Researcher: The target is a hemerythrin family protein from Sulfuritalea sp.
Target sequence: MNHDLLLGLPEIDSEHRALFAQLDRLIGKPQSHSVAEPFSEILSQLGRQIDAHFVSEESLLKACDMPPEELAEHMSAHEEILEQYTRLNLDLMAGKAIGQQSILKMVRGWIVDHVHQYDSRIRQYVSLSEEQ
Starting minibinder: MEEKEEEDESEEEIRRKRSILRAKRNKFFFLLYRYPRAGKRAKRGGGSPRAERFYRRIKRLYLEAKSIFSKAKKELEKAEQ

Folding the sequences together gives this model.
């Protein structure tokens, strides 16, 4: 999570950093929790963290004079991620054989792509904080 | 009644497996239900058509999960009879 993903928005950059750190930790150590914590609880906590981050981001977007149609598009992108996340949880509940690492990497990829495609454009609406 | 108790270990393993599976599905079911509740926070701004569509999609997924759990529960009950 380097300058390529940094927006120059300390609160949002901090939330992105925390979220990616959590995902990377979970991806890197799959067996450290073989008994203590079921994967379903991990997914619940991760889902709450993602949702809270999107709420925080959307509050910023509403405050930064983003055009209404672009705001709606950005919020729709958040909802698509949340819907896919819910679908993954449903598939796992239905007994679909999906690896835990595959799920975590897939979710990480969705968030990376979202930051690149949508969050990278927030800065142009936070406007003119560069010269100060 | 007549009983072939030679498969007691097999029946116990089946019960243990089913109990574990049921507990996991209950957790996933509550996860999916709780997720739409979190989505309602996004609608606090007046229930826009976009936010309502998103909530309905999540609710549909929750109802699908409930149906999957109900079917598995019925099949487990039949196997236990």
């Amino acid at each position: 999570m380097n300058h390529d993903l940094l927006l120059g928005l300390p609160e949002i950059d901090s939330e992105h950093r925390a979220l990616f750190a959590q995902l990377d930790r979970l991806i890197g150590k799959p067996q450290s929790h073989s008994v203590a914590e079921p994967f379903s609880e991990i997914l619940s906590q991760l889902g709450r963290q993602i949702d809270a981050h999107f709420v925080s981001e959307e509050s910023l977007l509403k405050a930064c004079d983003m055009p209404p149609e672009e705001l709606a598009e950005h919020m729709s992108a958040h909802e698509e991620i949340l819907e896919q996340y819910t679908r993954l949880n449903l598939d796992l509940m239905a007994g679909k054989a999906i690896g835990q690492q595959s799920i975590l990497k897939m979710v990480r990829g969705w968030i990376v792509d979202h930051v690149h495609q949508y969050d990278s454009r927030i800065r142009q609406y936070v406007s003119l904080s560069e010269e100060q | 009644m007549e009983e072939k108790e030679e498969e007691d270990e097999s029946e116990e393993e089946i019960r243990r497996k089913r109990s574990i599976l049921r507990a996991k599905r209950n957790k996933f079911f509550f996860l999916l239900y709780r997720y739409p509740r979190a989505g309602k926070r996004a609608k606090r701004g007046g229930g826009s058509p976009r936010a309502e569509r998103f909530y309905r999609r999540i609710k549909r997924l929750y109802l699908e999960a409930k149906s999957i759990f109900s079917k598995a529960k019925k099949e487990l009950e039949k196997a236990e009879q």

Modeller: All the structures and binding outcomes here are computed predictions, not laboratory measurements.

Researcher: Would you expect changing the binder's E to A at position 64 to loosen its hold on the target?

Modeller: No, the predicted hold is about the same. The starting design has no reliable pose, so there are no earlier contacts to compare. A64, in the binder's second helix, rests against the target's L90, but that brings no clear gain, and the starting design remains the current lead.

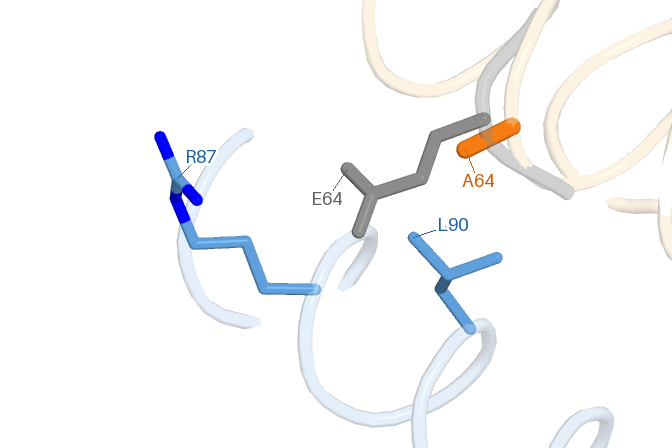
E to A at binder position 64 near target R87 and L90, with the old side chain gray, the new one orange and target residues blue. In every panel, a dashed line is a polar contact in that particular model; the text follows the consensus of the predictions, so the two can differ.

Researcher: Does R to E at position 25, together with F to N at 54, impair binding?

Modeller: Yes, predicted binding is impaired. The variant reverses a charge in the first helix and replaces an aromatic ring with a small amide in the second. With no dependable pose before or after, contacts can't explain the loss or assign it to either change. Both are dropped.

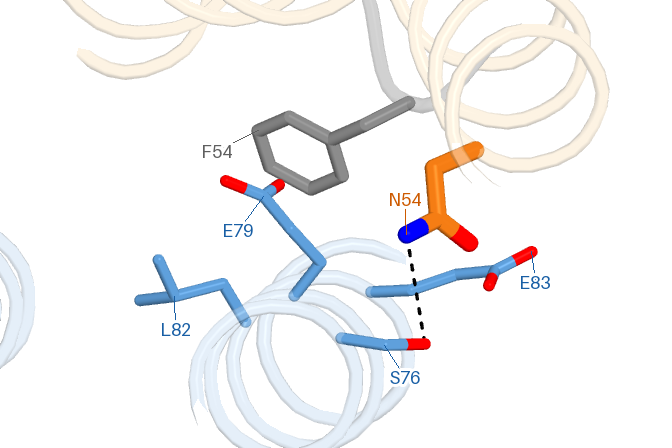
F to N at binder position 54, with target S76, E79, L82 and E83.

Researcher: How's binding affected by F to M at 28 plus L to P at 61?

Modeller: It isn't, really, in the prediction. Methionine keeps position 28 in the first helix hydrophobic, while proline at 61 would tend to disrupt the second. The pose stays uncertain, so this says little about what either position tolerates. Neither change is kept.

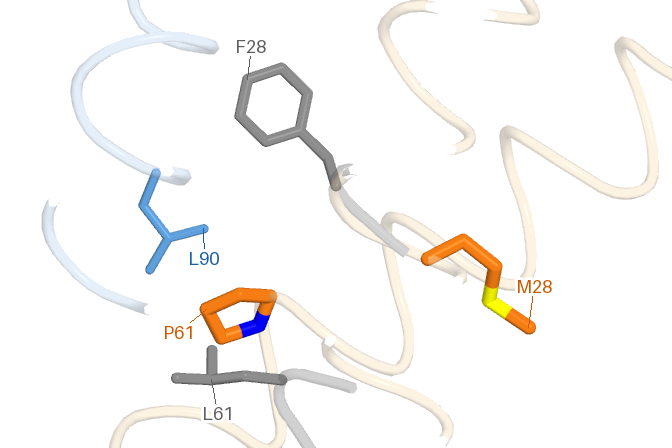
L to P at 61 and F to M at 28, with target L90 and the old binder laid onto the new pose.

Researcher: Is binding lower or higher after F to H at 54 alone?

Modeller: Lower, as modelled, so F54 stays. Histidine keeps a ring but is smaller and more polar. Asparagine here also came with a loss, which hints that the position favors a large hydrophobic side chain, though there is still no trustworthy pose to show why.

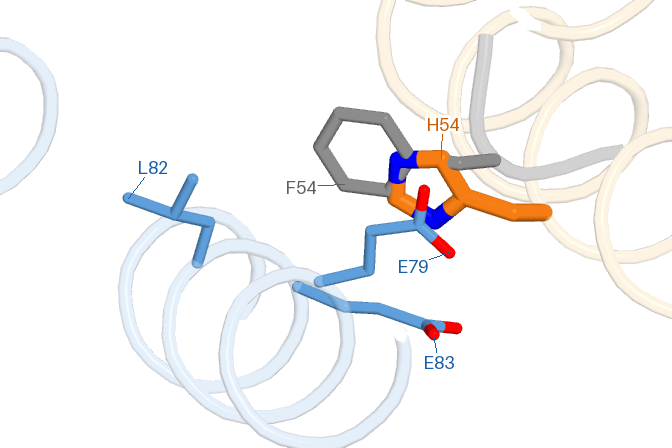
F to H at binder position 54, with target E79, L82 and E83.

Researcher: Would you expect R to M at 34 to loosen the hold?

Modeller: No, it is predicted to tighten it greatly. The binder now takes a well-defined pose, with M34 in its first helix packed against the target's L82. Arginine's charged tip is costly to bury beside a leucine, whereas methionine offers a flexible, nonpolar surface, which plausibly lets the helix settle there. This variant becomes the current lead.

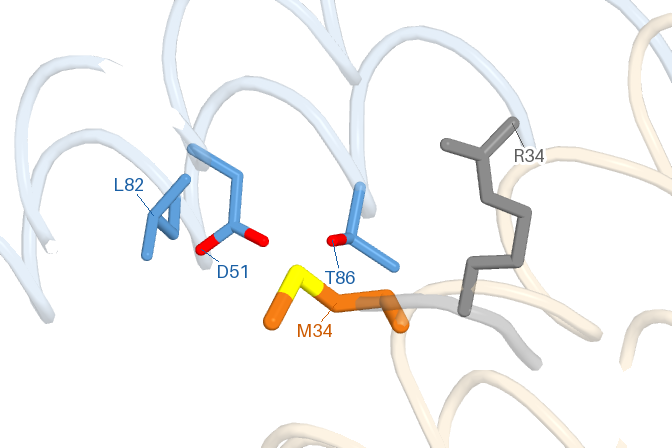
R to M at 34, with target D51, L82 and T86 and the old binder laid onto the new pose.

Researcher: Does N to D at 26 impair binding?

Modeller: No, predicted binding is left intact. In the first helix, N26 packs against the target's S40 and E41 and hydrogen bonds to both. Aspartate, a poor partner for glutamate, keeps only the bond to S40, and the binder's K27 also loses its packing on that serine. The lost contacts seem dispensable, but nothing is gained, so N26 stays.

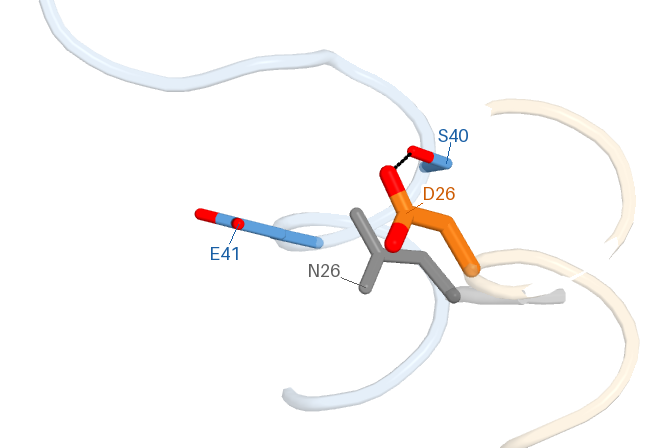
N to D at binder position 26, with target S40 and E41.

Researcher: How's binding affected by E to K at 64?

Modeller: Hardly at all, by the prediction. Lysine lies against the target's L90 just as glutamate does, probably through the carbon stretch both share, so the sign of the charge seems unimportant. A close approach between two positive residues, binder R44 and target K62, disappears without evident benefit. The current lead keeps E64.

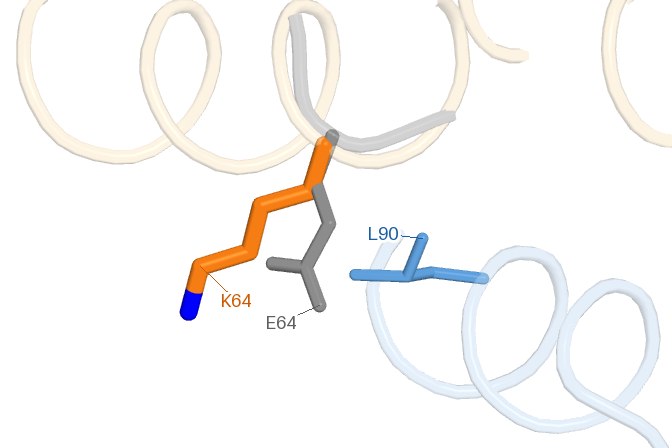
E to K at binder position 64, with target L90.

Researcher: Is binding lower or higher after M to Y at 34?

Modeller: Neither; it is computed to be essentially the same. Tyrosine still covers the target's L82 and also reaches D51. Binder R41 gains a hydrogen bond to the backbone of target M75, while binder R37 and R50 lose packing on D51 and M75, respectively. Both methionine and tyrosine offer L82 a sizeable uncharged surface, which may be what counts. M34 stays.

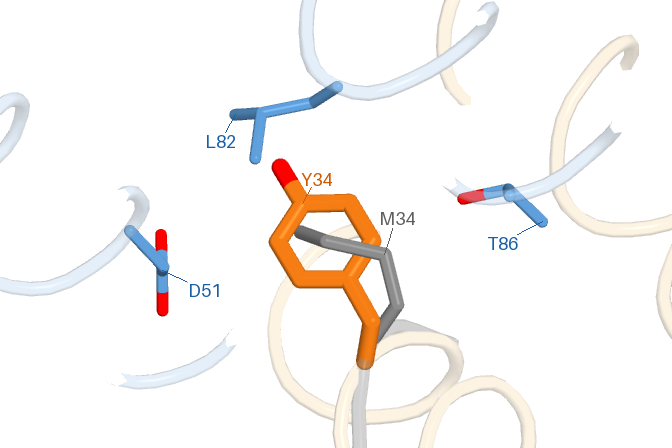
M to Y at binder position 34, with target D51, L82 and T86.

Researcher: Would you expect I to T at 68 to loosen the hold?

Modeller: Yes, it loosens in the prediction. I68, in the second helix, packs against the target's M93 and A94, whereas the smaller, more polar threonine makes no lasting contact. The pose shifts: binder R22 gains a salt bridge to target E41, but binder K24 loses its hydrogen bond to the backbone of M93, and K27 leaves S40 and L92. Isoleucine's nonpolar bulk probably anchors this end, and it is retained.

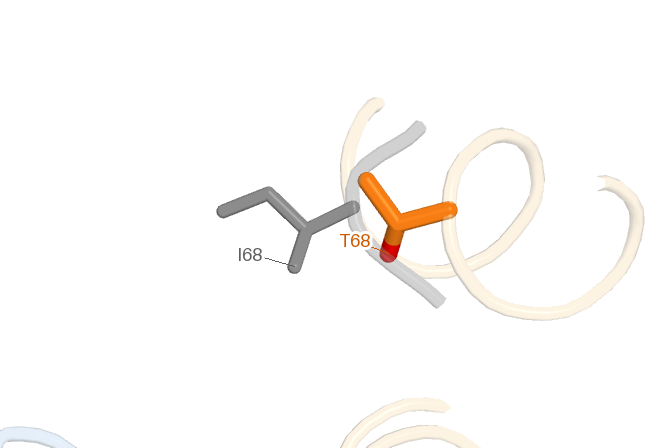
I to T at 68, with the old binder laid onto the new pose and no target residue near enough to draw.

Researcher: Does F to Y at 54, with F to M at 69, impair binding?

Modeller: No, modelled binding holds about level. Y54 lies on the target's E79 and L82 as phenylalanine does, and M69, in the second helix, takes over the contact with target M93. Both changes preserve bulk and nonpolar surface, which likely explains the tolerance. The current lead is unchanged.

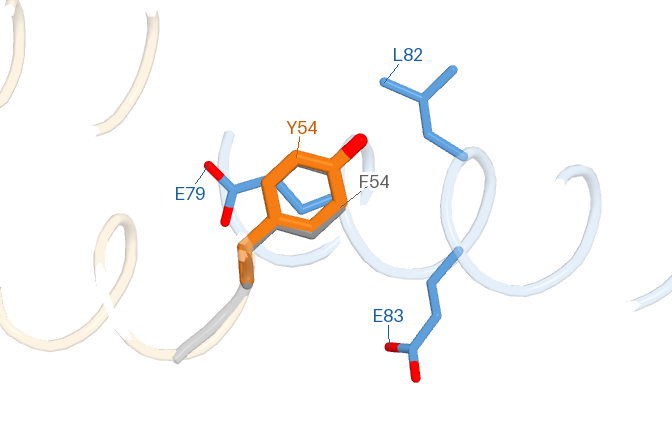
F to Y at binder position 54, with target E79, L82 and E83.

Researcher: How's binding affected by F to Y at 69 alone?

Modeller: No real effect is predicted. F69 packs against the target's M93, while tyrosine only grazes it. Since that contact can thin out at no clear cost, position 69 looks less important than its neighbor I68. F69 stays.

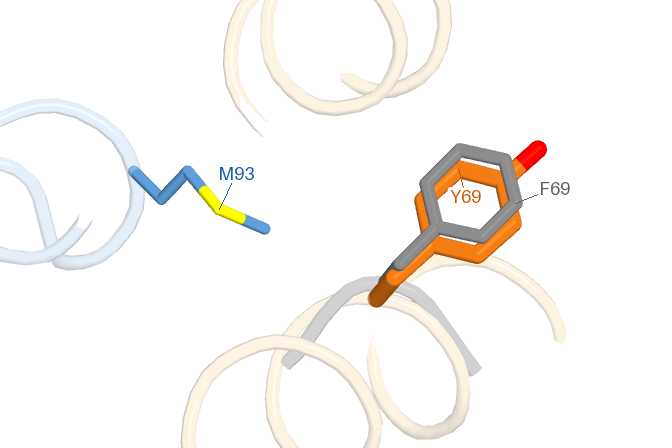
F to Y at binder position 69, with target M93.

Researcher: Is binding lower or higher after A to M at 23 and K to E at 24?

Modeller: Much lower, as predicted. In the first helix, A23 just brushes the target's S40, while K24 packs on M93 and hydrogen bonds to its backbone. Neither replacement keeps a stable contact. The pose shifts, with binder K27 and F28 losing packing as F30 and L31 move onto target L90. Methionine may be too bulky, and glutamate can't donate lysine's hydrogen bond, but the two effects can't be separated. Both changes are discarded.

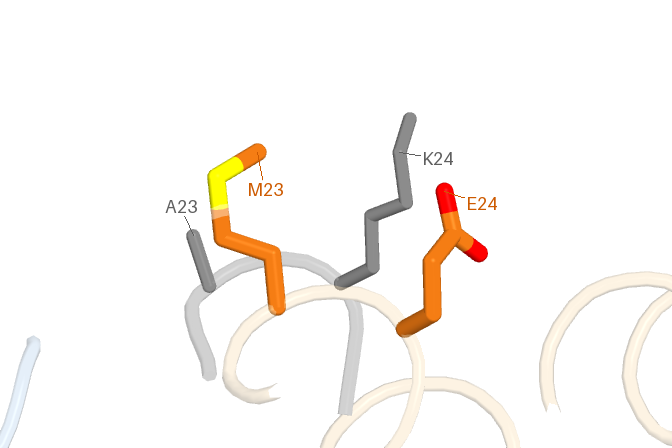
K to E at 24 and A to M at 23, with the old binder laid onto the new pose and no target residue near enough to draw.

Researcher: Would you expect F to G at 54, plus E to G at 64, to loosen the hold?

Modeller: Yes, the predicted hold loosens sharply, and there is no longer a reliable pose. The glycines remove the side chains that rest on the target's E79, L82 and L90, and may also destabilize the second helix. The earlier changes make the loss of F54 the likelier culprit, though this variant doesn't isolate it. Neither is kept.

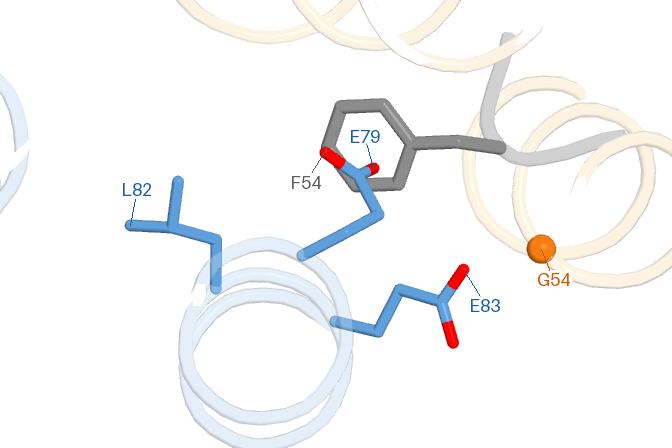
F to G at binder position 54, with target E79, L82 and E83.

Researcher: Does R to L at 37, with R to W at 50, impair binding?

Modeller: Yes, it is impaired in the prediction. R37 in the first helix forms a salt bridge with the target's D51, and R50 in the second forms one with E79 while packing on M75 and S76. Leucine still touches D51 and tryptophan touches only S76, so both bridges go. Binder R60 also comes close to the like-charged target R87. This acidic patch seems to prefer positive partners, though either change could be responsible. Both arginines stay.

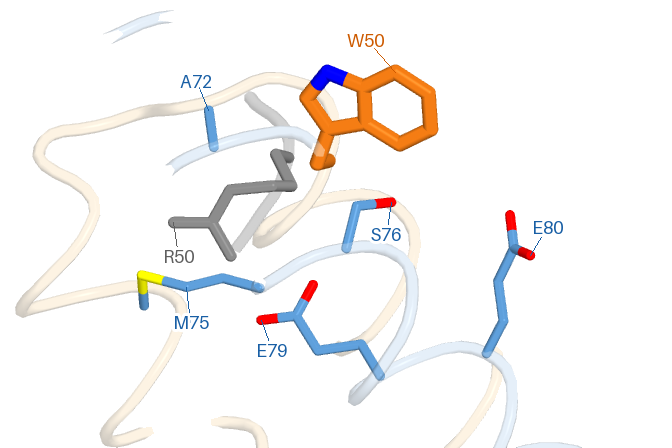
R to W at binder position 50, with target A72, M75, S76, E79 and E80.

Researcher: How's binding affected by E to G at 6 and K to N at 27?

Modeller: Positively, according to the prediction. Position 6, early in the first helix, has no consistent target contact either way. K27 lies against the target's S40, L92 and M93; the shorter asparagine keeps M93 and adds packing and a hydrogen bond with N89. The backbones of binder A23 and N26 also gain hydrogen bonds to target S40 and S44, though binder R37 loses packing on D51. A closer fit around N27 is the likelier explanation, but it isn't tested alone. Both changes pass into the current lead.

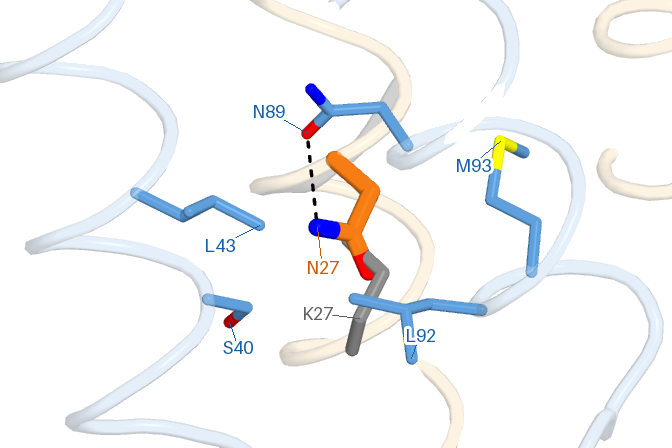
K to N at binder position 27, with target S40, L43, N89, L92 and M93.

Researcher: Is binding lower or higher after A to E at 65?

Modeller: Far lower, as computed. A65 in the second helix sits against the target's M93, while glutamate contacts L90 instead. Binder N27 and L31 also move onto L90, and the newly gained hydrogen bonds to S40, S44 and N89 all disappear. A larger, charged side chain probably can't fit this snug nonpolar spot without disturbing the first helix too. A65 stays.

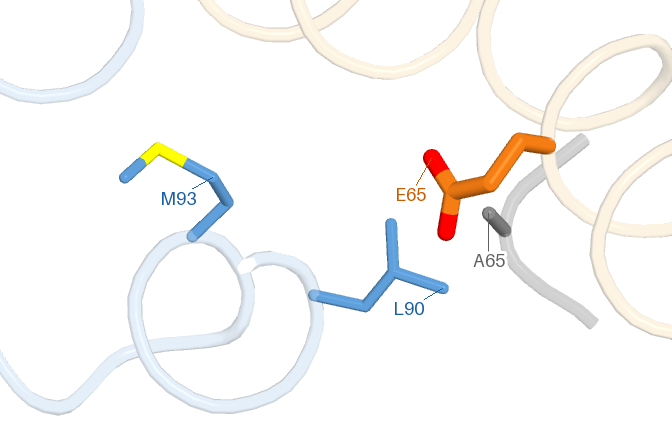
A to E at binder position 65, with target L90 and M93.

Researcher: Would you expect N to S at 27, with L to D at 61, to loosen the hold?

Modeller: No, the expected hold is about unchanged. Serine still packs on the target's N89 and M93 but loses the hydrogen bond. L61 lies against target T86, R87 and L90; aspartate keeps T86 and L90 and forms a salt bridge with R87. A gain may offset a loss, or compact size at 27 may matter more than the bond. Neither change is adopted.

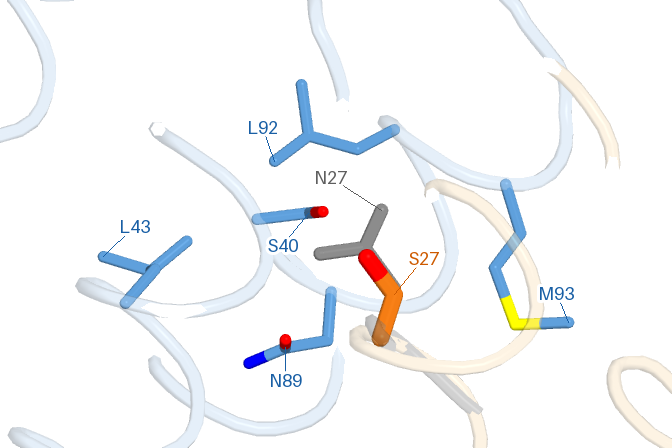
N to S at binder position 27, with target S40, L43, N89, L92 and M93.

Researcher: Which design comes out best overall?

Modeller: The one carrying E to G at 6, K to N at 27 and R to M at 34. It is predicted to bind far better than the start, with a confidently modelled interface.
Final sequence: MEEKEGEDESEEEIRRKRSILRAKRNNFFFLLYMYPRAGKRAKRGGGSPRAERFYRRIKRLYLEAKSIFSKAKKELEKAEQ

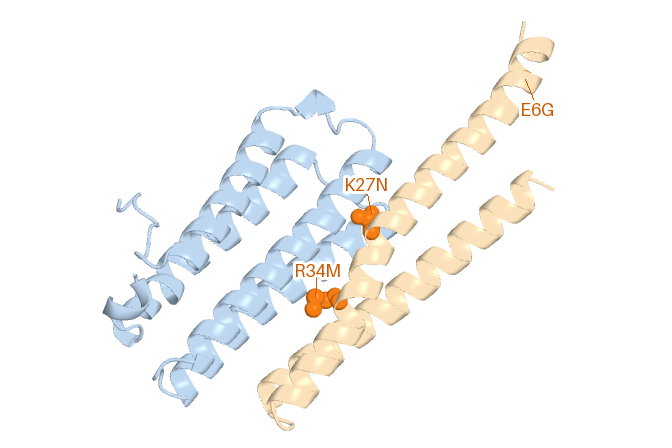
The whole final complex, with the target pale blue, the binder pale orange and side chains that differ from the start as orange spheres.

Researcher: What does this target want from a binder?

Modeller: The predictions favor nonpolar cover along the target helix from L82 to A94. That means a sizeable uncharged residue, M or Y, at binder position 34 and an F or Y ring at 54, both against L82. At the other end, they favor a small alanine at 65 against M93 and a hydrophobic isoleucine at 68 against M93 and A94. Binder F30 also packs broadly between two target helices, though its importance is untested.

Around that core, they favor a compact polar residue at 27 beside target N89, A23 and K24 near target S40 and M93, and arginines at 37 and 50 facing the acidic patch around D51 and E79. That evidence comes from paired changes, so it is less certain. Binder positions 26, 64 and 69 tolerate the single changes tried.

The predictions argue against arginine at 34, histidine at 54, glutamate at 65 and threonine at 68. They also disfavor combining bulk at 23 with an acid at 24, putting glycines at both 54 and 64, or replacing both the 37 and 50 arginines with hydrophobic residues.